# Substitutions in a minibinder against a small secreted protein from Hypocreales

The target is a small secreted protein from Hypocreales.

Target sequence: MHFFQSILVSMSLATTAFSAPARLMSLAEEWTIESLSRTCNEEDTSCTWTFSINTHADGVEPTDVVYVVNATSSAPASRAIGGPSSHGIFTVTSTWSDYFGIEDAWTTMSVIDYERGVLVYPAYLDRQLAGGEVVEPDQTYVVESIPA

Starting binder sequence: MVKIELPPAKIKKSLAEIAKELAKLLEDEGGYEVEIEEFAGAYFLYPKDKDGFKAVVQIINGERLSAFLAEKDKDKKEEIQEMLEEMVEKLEQ

Modelled complex:
């Protein structure tokens, strides 16, 4: 495991800075993105993201996702905008950036439950995804209301 | 990356308005060139100064903004945090 995964999780909107008693800490709803990996074909014309969405709701199994991003005329699949794509009750979209340089390039996803009007913004560095290995540990995000 | 989490704020503006006004403050008072991107209803500001310094400001929740710096710029965290806090105060009216 690279120290990176901790830094990347810090980049996501996982704000739980309550210094209050435990019952106040339970006010924040969190979703865990489990067993995430990304595999791209050799030509970088298609990338497949595989993960499960665990809302931690009682009696609800995680939702398994196979999310495909295809190359566009302007970007290979590993750098292309992805979605929207429906997976059970969730809609997934994604965007890629090398704003801090290619060595720190990352993807931001949105995972949206439109019926409840809530989402998370998972984020992963390219180097976390290298080799198609599963990202460890699983990353947890604070659930936000869909912005108005 | 180095995360800067700003203290809670009471900004009575839409996320789009926050993005535009904060970008203008960054341009006018900070001397940055700022690009704005919208993604899934959130806004991301990409300020860059003349020396090539870069940050990201993430506007997902109007009550608490976040920013990010590259790891190589970790020693600028406090300076950038103080600047952003002052600008956010101006958005609160």
């Amino acid at each position: 495991m690279h120290f990176f995964q901790s830094i990347l999780v810090s980049m996501s909107l996982a704000t739980t800075a309550f210094s209050a008693p435990a019952r106040l800490m339970s006010l924040a709803e969190e979703w865990t993105i489990e067993s995430l990996s990304r595999t791209c074909n050799e030509e970088d014309t298609s990338c497949t993201w595989t993960f499960s969405i665990n809302t931690h709701a009682d009696g609800v199994e995680p939702t398994d996702v196979v999310y495909v991003v295809n190359a566009t005329s302007s970007a290979p699949a590993s750098r292309a905008i992805g979605g929207p794509s429906s997976h059970g009750i969730f809609t997934v979209t994604s965007t890629w950036s090398d704003y801090f340089g290619i060595e720190d390039a990352w993807t931001t996803m949105s995972v949206i439950d439109y019926e409840r009007g809530v989402l998370v913004y998972p984020a992963y560095l390219d180097r976390q995804l290298a080799g198609g290995e599963v990202v460890e540990p699983d990353q947890t995000y604070v659930v936000e209301s869909i912005p108005a | 990356m180095v995360k800067i989490e700003l203290p809670p704020a009471k900004i009575k503006k839409s996320l789009a308005e926050i993005a535009k006004e904060l970008a203008k403050l960054l341009e006018d008072e900070g001397g940055y060139e700022v690009e704005i991107e919208e993604f899934a209803g959130a806004y991301f500001l990409y300020p860059k100064d003349k020396d090539g310094f870069k940050a990201v400001v993430q506007i997902i929740n109007g009550e608490r903004l976040s920013a990010f710096l590259a790891e190589k710029d970790k020693d600028k965290k406090e300076e950038i945090q103080e600047m952003l806090e002052e600008m956010v105060e101006k958005l609160e009216q």

All structures and outcomes here come from computational prediction, not from an assay.

## Variant 1: Y46->W and A55->Y

What Y46->W and A55->Y do to predicted binding is weaken it, so the starting design remains the template, the design on which variants are built. In the binder's third strand, Y46 rests against target Y99 and hydrogen bonds to it through the backbone. Tryptophan reaches target W106 as well but loses that bond, while loop position 55 keeps its own. The binder shifts and its K54 leaves target F100, suggesting that the added bulk fits poorly.

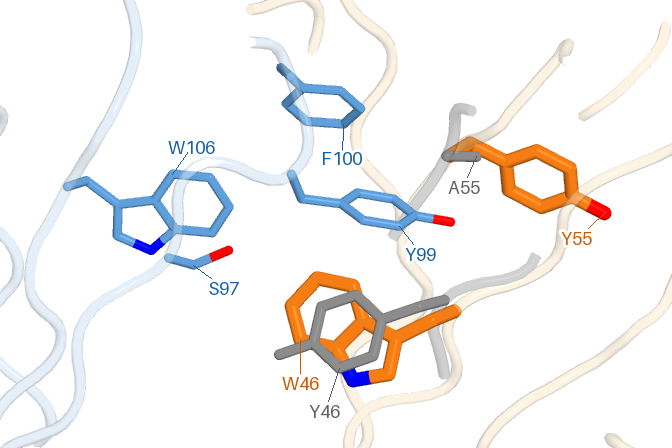
Y46->W and A55->Y near target Y99, F100 and W106, with old side chains gray, new ones orange and target residues blue. The close-ups each come from a single predicted structure, whose polar contacts are dashed; the description keeps to bonds found in a majority of the models.

## Variant 2: V56->P and F68->I

In summary, V56->P with F68->I is a large predicted setback, and the template stays. On neighboring binder strands, V56 lies against target Y99 and F100, and F68 against F100. The variant cannot be placed reliably on the target, so its contacts are unknown. Proline lacks the backbone NH used in strand pairing and may disturb the sheet, though its effect is not isolated.

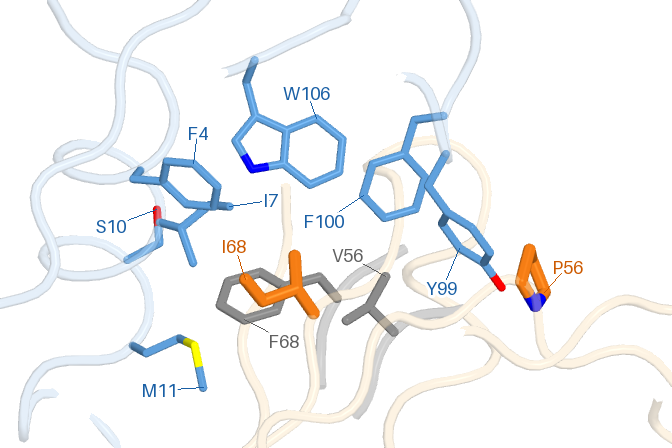
V56->P and F68->I with target residues including Y99, F100 and W106.

## Variant 3: M1->L and F68->I

Here's the takeaway for M1->L and F68->I: modelled binding deteriorates, and neither is kept. Binder position 1 retains target F100 and W106 and adds L125, while position 68 retains F100 and adds W106. The binder moves, however, and its Y46 and K54 lose their hydrogen bonds to target Y99. New bonds from binder F53 and K72 apparently do not compensate.

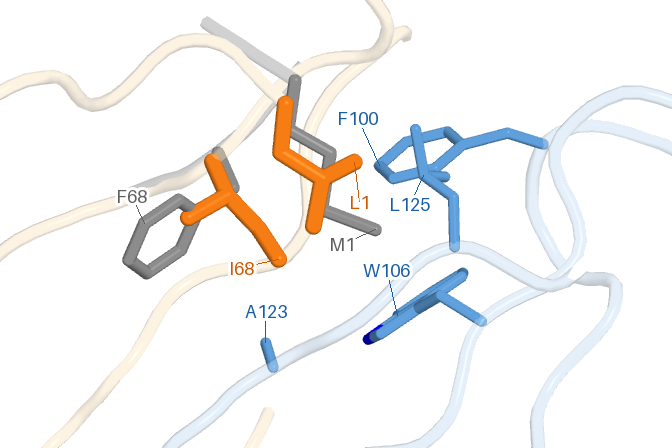
M1->L and F68->I near target F100, W106 and L125, with the old binder laid onto the new pose.

## Variant 4: G41->H and A55->M

Predicted affinity with G41->H and A55->M is an improvement over the template. The binder's loop glycine only grazes target Y121 and P147, whereas histidine hydrogen bonds to target Y114 and leans on I146. A ring with polar nitrogens suits both tasks.

Meanwhile, binder position 55 gives up its backbone bond to target Y99, the pose shifts, and binder F39 and A40 stop packing against target Y121. Histidine seems the likelier contributor, but the two are not separated. Both pass into the new template.

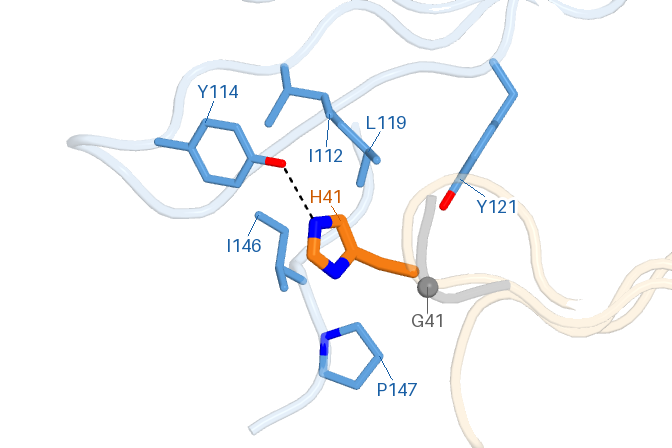
G41->H among target Y114, Y121, I146 and P147.

## Variant 5: E37->D and E89->K

After E37->D and E89->K, the binder is expected to roughly match the template in affinity. Position 37, in its second strand, and position 89, in its second helix, make no lasting contact with the target before or after. That probably explains why a shorter acid and a reversed charge are tolerated. Neither is kept.

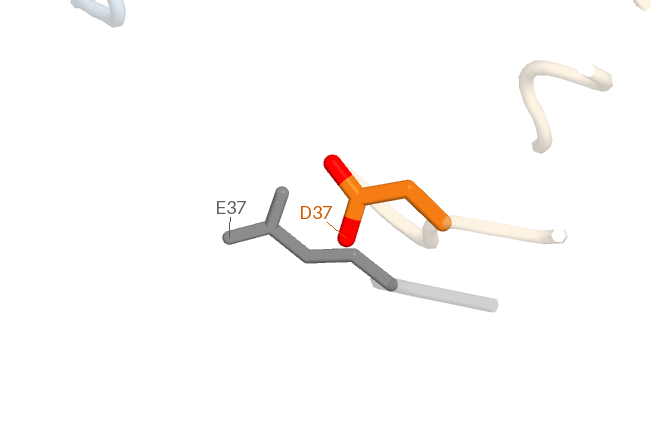
E37->D, with no target residue close enough to draw.

## Variant 6: L26->I, L69->I and K72->R

L26->I, L69->I and K72->R leave predicted binding about as it is, and the template stands. Binder position 26 stays off the interface, and 69 still only brushes target F100. Unlike the lysine, loop residue R72 engages the target, bonding to the F100 backbone and forming salt bridges with E103 and D104. Such pairs may barely repay the cost of displacing water.

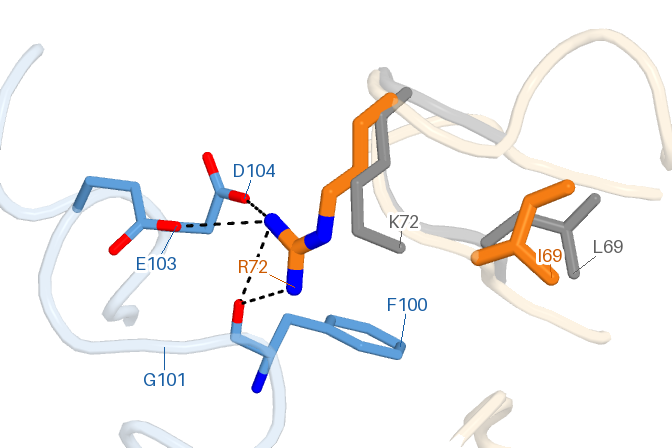
K72->R and L69->I near target F100, E103 and D104.

## Variant 7: L15->Q, K54->E and A70->S

Taken together, L15->Q, K54->E and A70->S are a neutral change in the prediction and are not kept. Binder Q15, in the first helix, still meets target P147. In the loops, E54 stays against target Y99 and F100, and S70 against F100. The pose shifts, and hydrogen bonds disappear between binder position 54 and the target Y99 backbone, and between binder N61 and target E144. Neither bond appears essential.

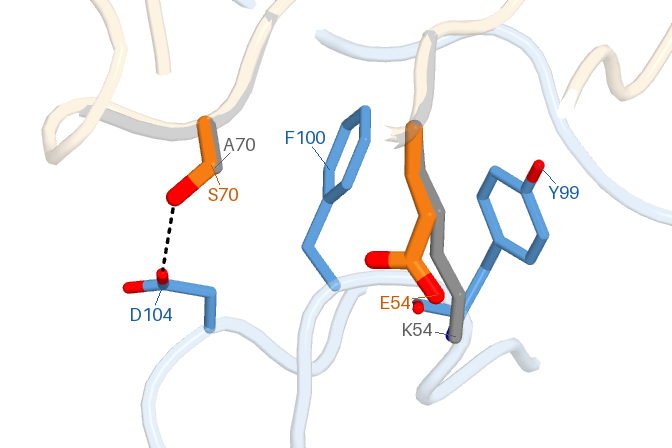
K54->E and A70->S near target Y99, F100 and D104, with the old binder laid onto the new pose.

## Variant 8: K54->Y and I60->A

The takeaway for K54->Y and I60->A is that predicted binding deteriorates sharply, so the template stays. Binder I60, in the fourth strand, spans target Y121 and E144, but alanine reaches only Y121. Binder Y54 keeps the packing against target Y99 and F100 without the hydrogen bond, and the pose shifts. Since variant 7 tolerates losing that bond, suspicion falls on lost bulk at 60, although the large ring at 54 could contribute.

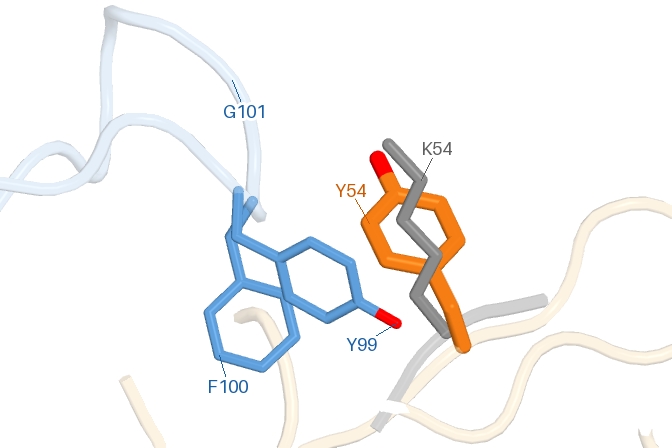
K54->Y beside target Y99, F100 and G101.

## Variant 9: L15->V, N61->Q and F68->L

Computed affinity with L15->V, N61->Q and F68->L shows no real departure from the template, which is retained. Binder V15 still touches target P147, while Q61 loses asparagine's hydrogen bond to target E144. Binder F68 only skims target F100 in this template, and leucine settles against both F3 and F100 of the target. These differences may be minor, or they may cancel.

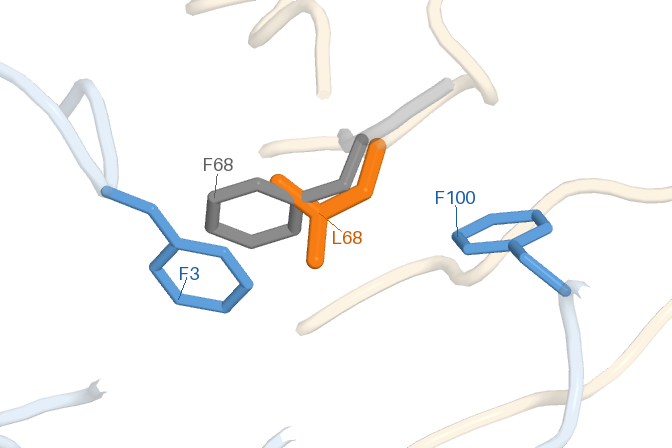
F68->L beside target F3 and F100.

## Variant 10: F39->Y, H41->F and L69->M

After F39->Y, H41->F and L69->M, expected affinity is on a par with the template, and none is adopted. Binder F39, in the second strand, lies across target strand residues T93 to T95 and T108 to S110. Tyrosine covers the same patch and adds hydrogen bonds. Binder F41 trades the hydrogen bond to target Y114 for packing against Y114, I146 and P147, while M69 stays marginal. Keeping similarly sized rings at 39 and 41 may be what preserves the fit.

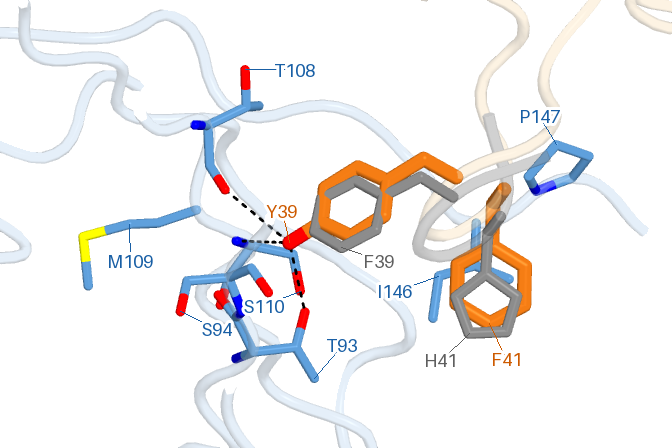
F39->Y and H41->F with target T93, S94, T108 to S110, I146 and P147.

## Variant 11: F39->S and A70->G

The effect of F39->S and A70->G on modelled binding is to weaken it, and both are dropped. Serine at binder position 39 loses the whole strand patch and merely grazes target Y121. Glycine at 70 loosens the contact with target F100, although binder F68 moves against that ring in the shifted pose. Removing the broad phenyl surface at 39 is probably the larger cost.

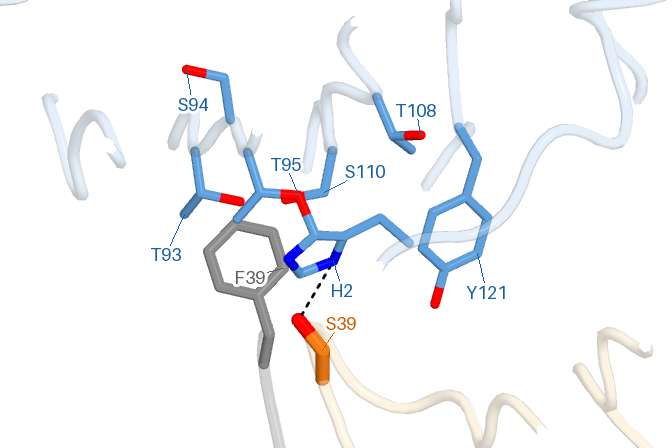
F39->S with target T93 to T95, T108, S110 and Y121.

## Variant 12: M55->K and I60->K

M55->K and I60->K amount to a predicted setback, leaving the template unchanged. Binder position 55 stays at the fringe of target Y99 and F100. Binder K60 still lies against target Y121 and E144 and even forms a salt bridge with E144, while the pose shifts. The contacts alone do not explain the loss. Possibly a flexible, charged chain fills this site less well than branched, nonpolar isoleucine.

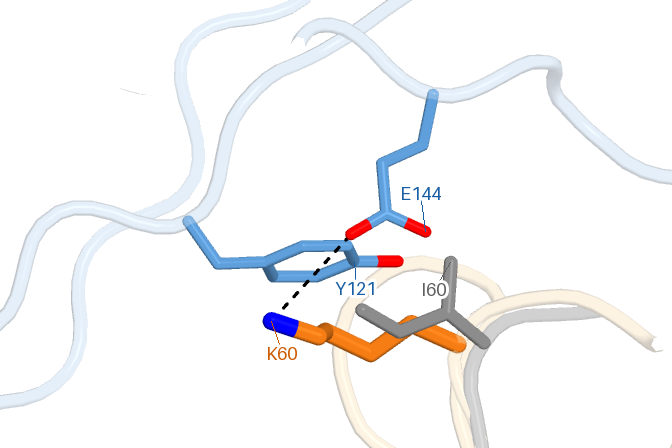
I60->K beside target Y121 and E144.

## Variant 13: F39->D, F44->E and A70->M

Here's the takeaway for F39->D, F44->E and A70->M: computed binding deteriorates, and the template holds. Binder D39 exchanges the strand patch for a hydrogen bond to target Y121. Position 44 remains barely in reach of target T108, and M70 extends from target F100 to D104 and L125. The binder repositions, gaining contacts near its N-terminus but losing backbone bonds to target Y121 and Y99. Replacing rings with acids plausibly sacrifices packing and puts charge where water has limited access.

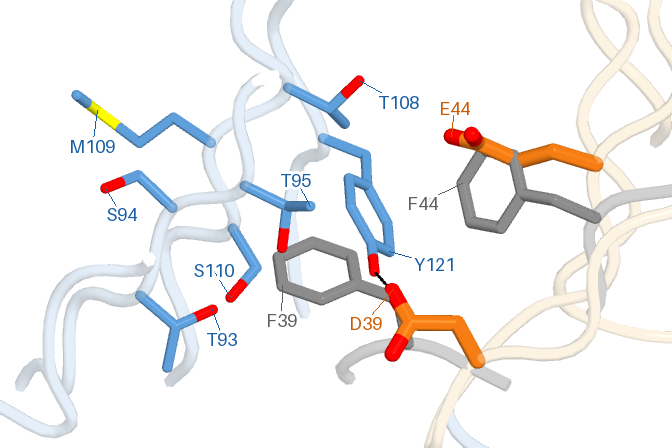
F39->D and F44->E with target T93 to T95, T108 to S110 and Y121.

## Variant 14: N61->D and L69->A

Predicted affinity with N61->D and L69->A stays close to the template's, and neither is carried forward. Binder position 61 loses its hydrogen bond to target E144 and places a like charge beside it. Position 69 still hardly meets target F100, while binder F39 regains target Y121. Water may screen the repulsion, and the bond at 61 again looks dispensable.

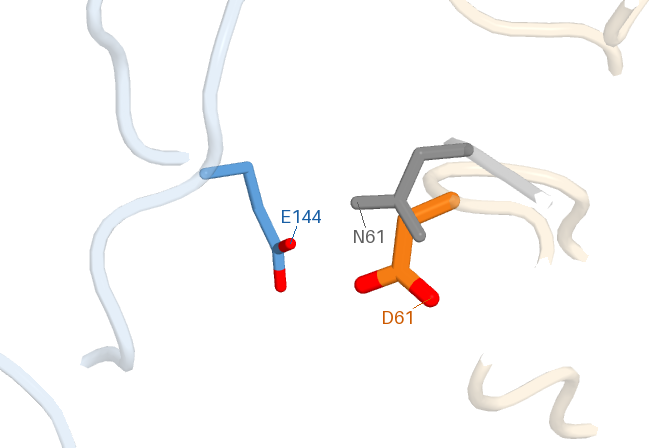
N61->D beside target E144.

## Variant 15: F39->W and H41->G

After F39->W and H41->G, the binder is predicted to lose affinity relative to the template, which stays. Binder W39 covers the same strand patch and also reaches target Y121. Glycine at 41 gives up the bond to target Y114 and the contact with I146. This agrees with variant 4 in suggesting that a side chain at 41 matters, although tryptophan could also be too large at 39.

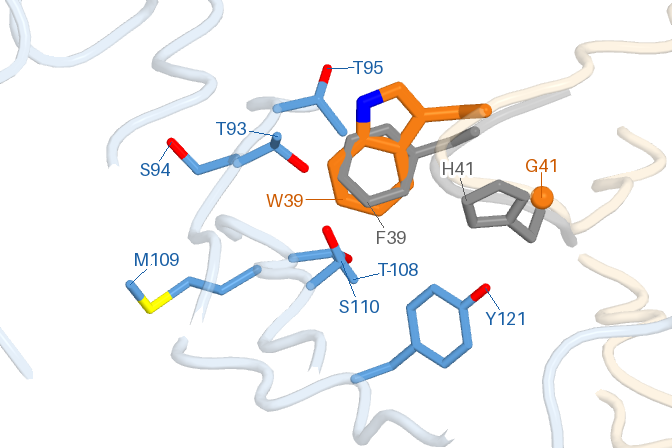
F39->W and H41->G with target T93 to T95, T108 to S110 and Y121.

## Variant 16: A42->S, F68->Y and L69->I

What A42->S, F68->Y and L69->I do to predicted binding is strengthen it, and all three enter the template. In the binder's third strand, S42 sits against target Y121 as alanine does. Positions 68 and 69 only brush target F100 before and after. Elsewhere, binder F39 regains target Y121 and binder N61 loses its bond to target E144. Variant 14 shows those same changes without benefit, so the contacts do not explain the gain, and no single substitution earns the credit.

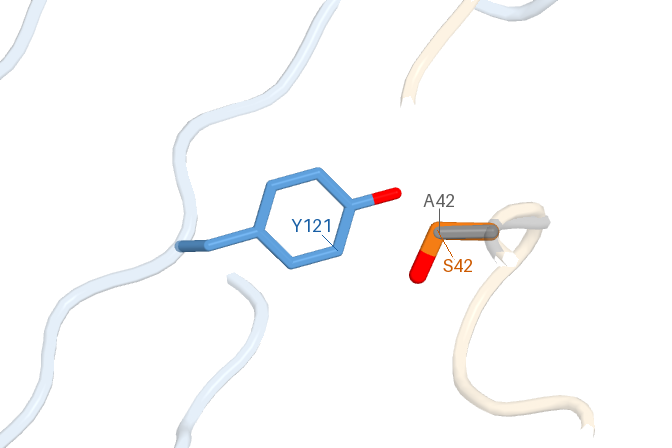
A42->S beside target Y121.

## Variant 17: K3->Y, K54->I and R64->W

In summary, K3->Y, K54->I and R64->W are a modelled setback and are discarded. Binder R64, in the fifth strand, forms a salt bridge with target E144. Tryptophan touches target E144 and H2 but cannot pair charges. Binder I54 keeps its packing without the bond to the target Y99 backbone, and position 3 stays off the interface. Because variant 7 tolerates losing that bond, the missing salt bridge is a plausible cause, though not an isolated one.

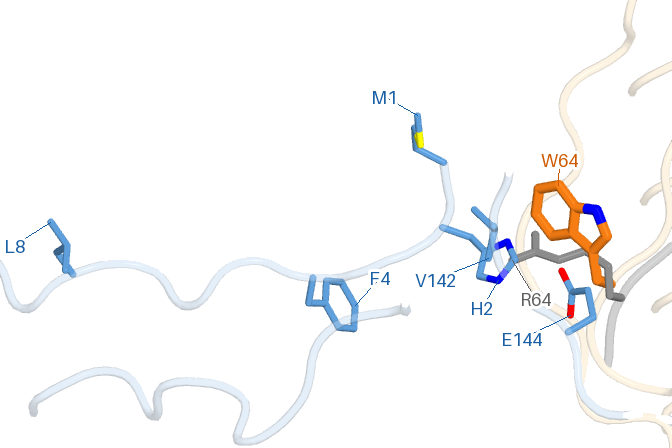
R64->W with target residues including H2, V142 and E144.

## Variant 18: P8->D, V56->P and N61->S

The takeaway for P8->D, V56->P and N61->S is that predicted binding deteriorates greatly, and none is kept. Binder loop position 8 makes no steady contact either way, and 61 swaps a bond to the target S145 backbone for contact with P147. Binder P56 still meets target Y99 and F100, but the pose shifts, loosening binder M1 from target F100 and binder R64 from target E144. As in variant 2, proline may distort the fourth strand.

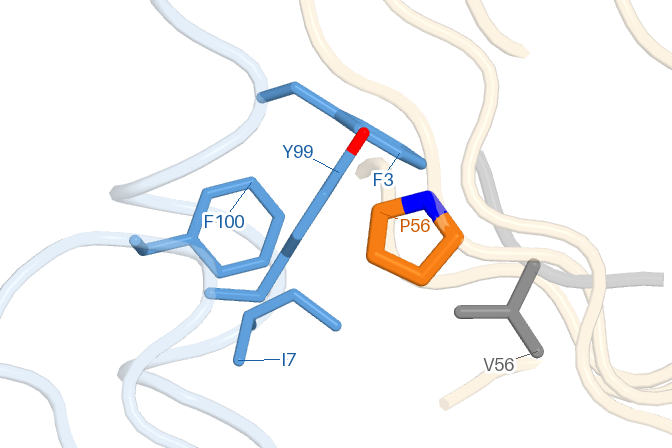
V56->P near target F3, I7, Y99 and F100, with the old binder laid onto the new pose.

## What this target wants from a binder

The best design is variant 16, which carries G41->H, A42->S, A55->M, F68->Y and L69->I. It is predicted to bind better than the starting design, with a confidently modelled interface.

Final binder sequence: MVKIELPPAKIKKSLAEIAKELAKLLEDEGGYEVEIEEFAHSYFLYPKDKDGFKMVVQIINGERLSAYIAEKDKDKKEEIQEMLEEMVEKLEQ

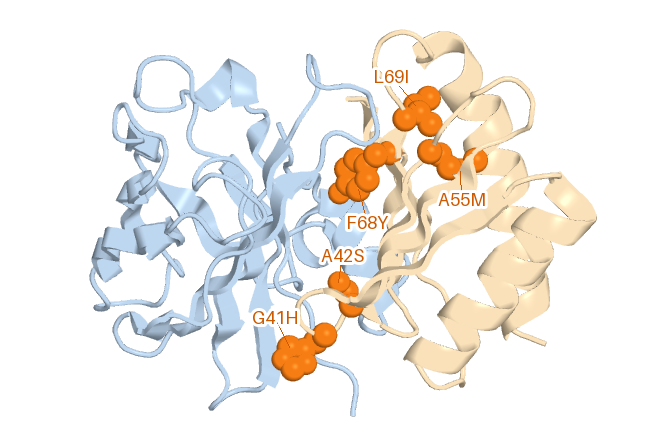
The whole final complex, with the target pale blue, the binder pale orange and side chains that differ from the start as orange spheres.

Because substitutions always come in groups, preferences at single positions are inferences. The predictions favor phenylalanine or tyrosine at binder position 39, across the target's strands, and a ring at 41, such as histidine, reaching target Y114 and I146. Around target Y121 and E144, they favor a small binder residue at 42, a branched nonpolar one at 60 and probably arginine at 64. Target Y99 and F100 form the other anchor, held by binder M1, Y46, K54, V56 and A70.

Binder positions 15, 61 and 69 appear tolerant, and extra hydrogen bonds or salt bridges do not reliably improve predicted binding. The predictions disfavor proline at 56, small or acidic residues at 39, glycine at 41, alanine or lysine at 60, and added bulk at 46 and 55 together.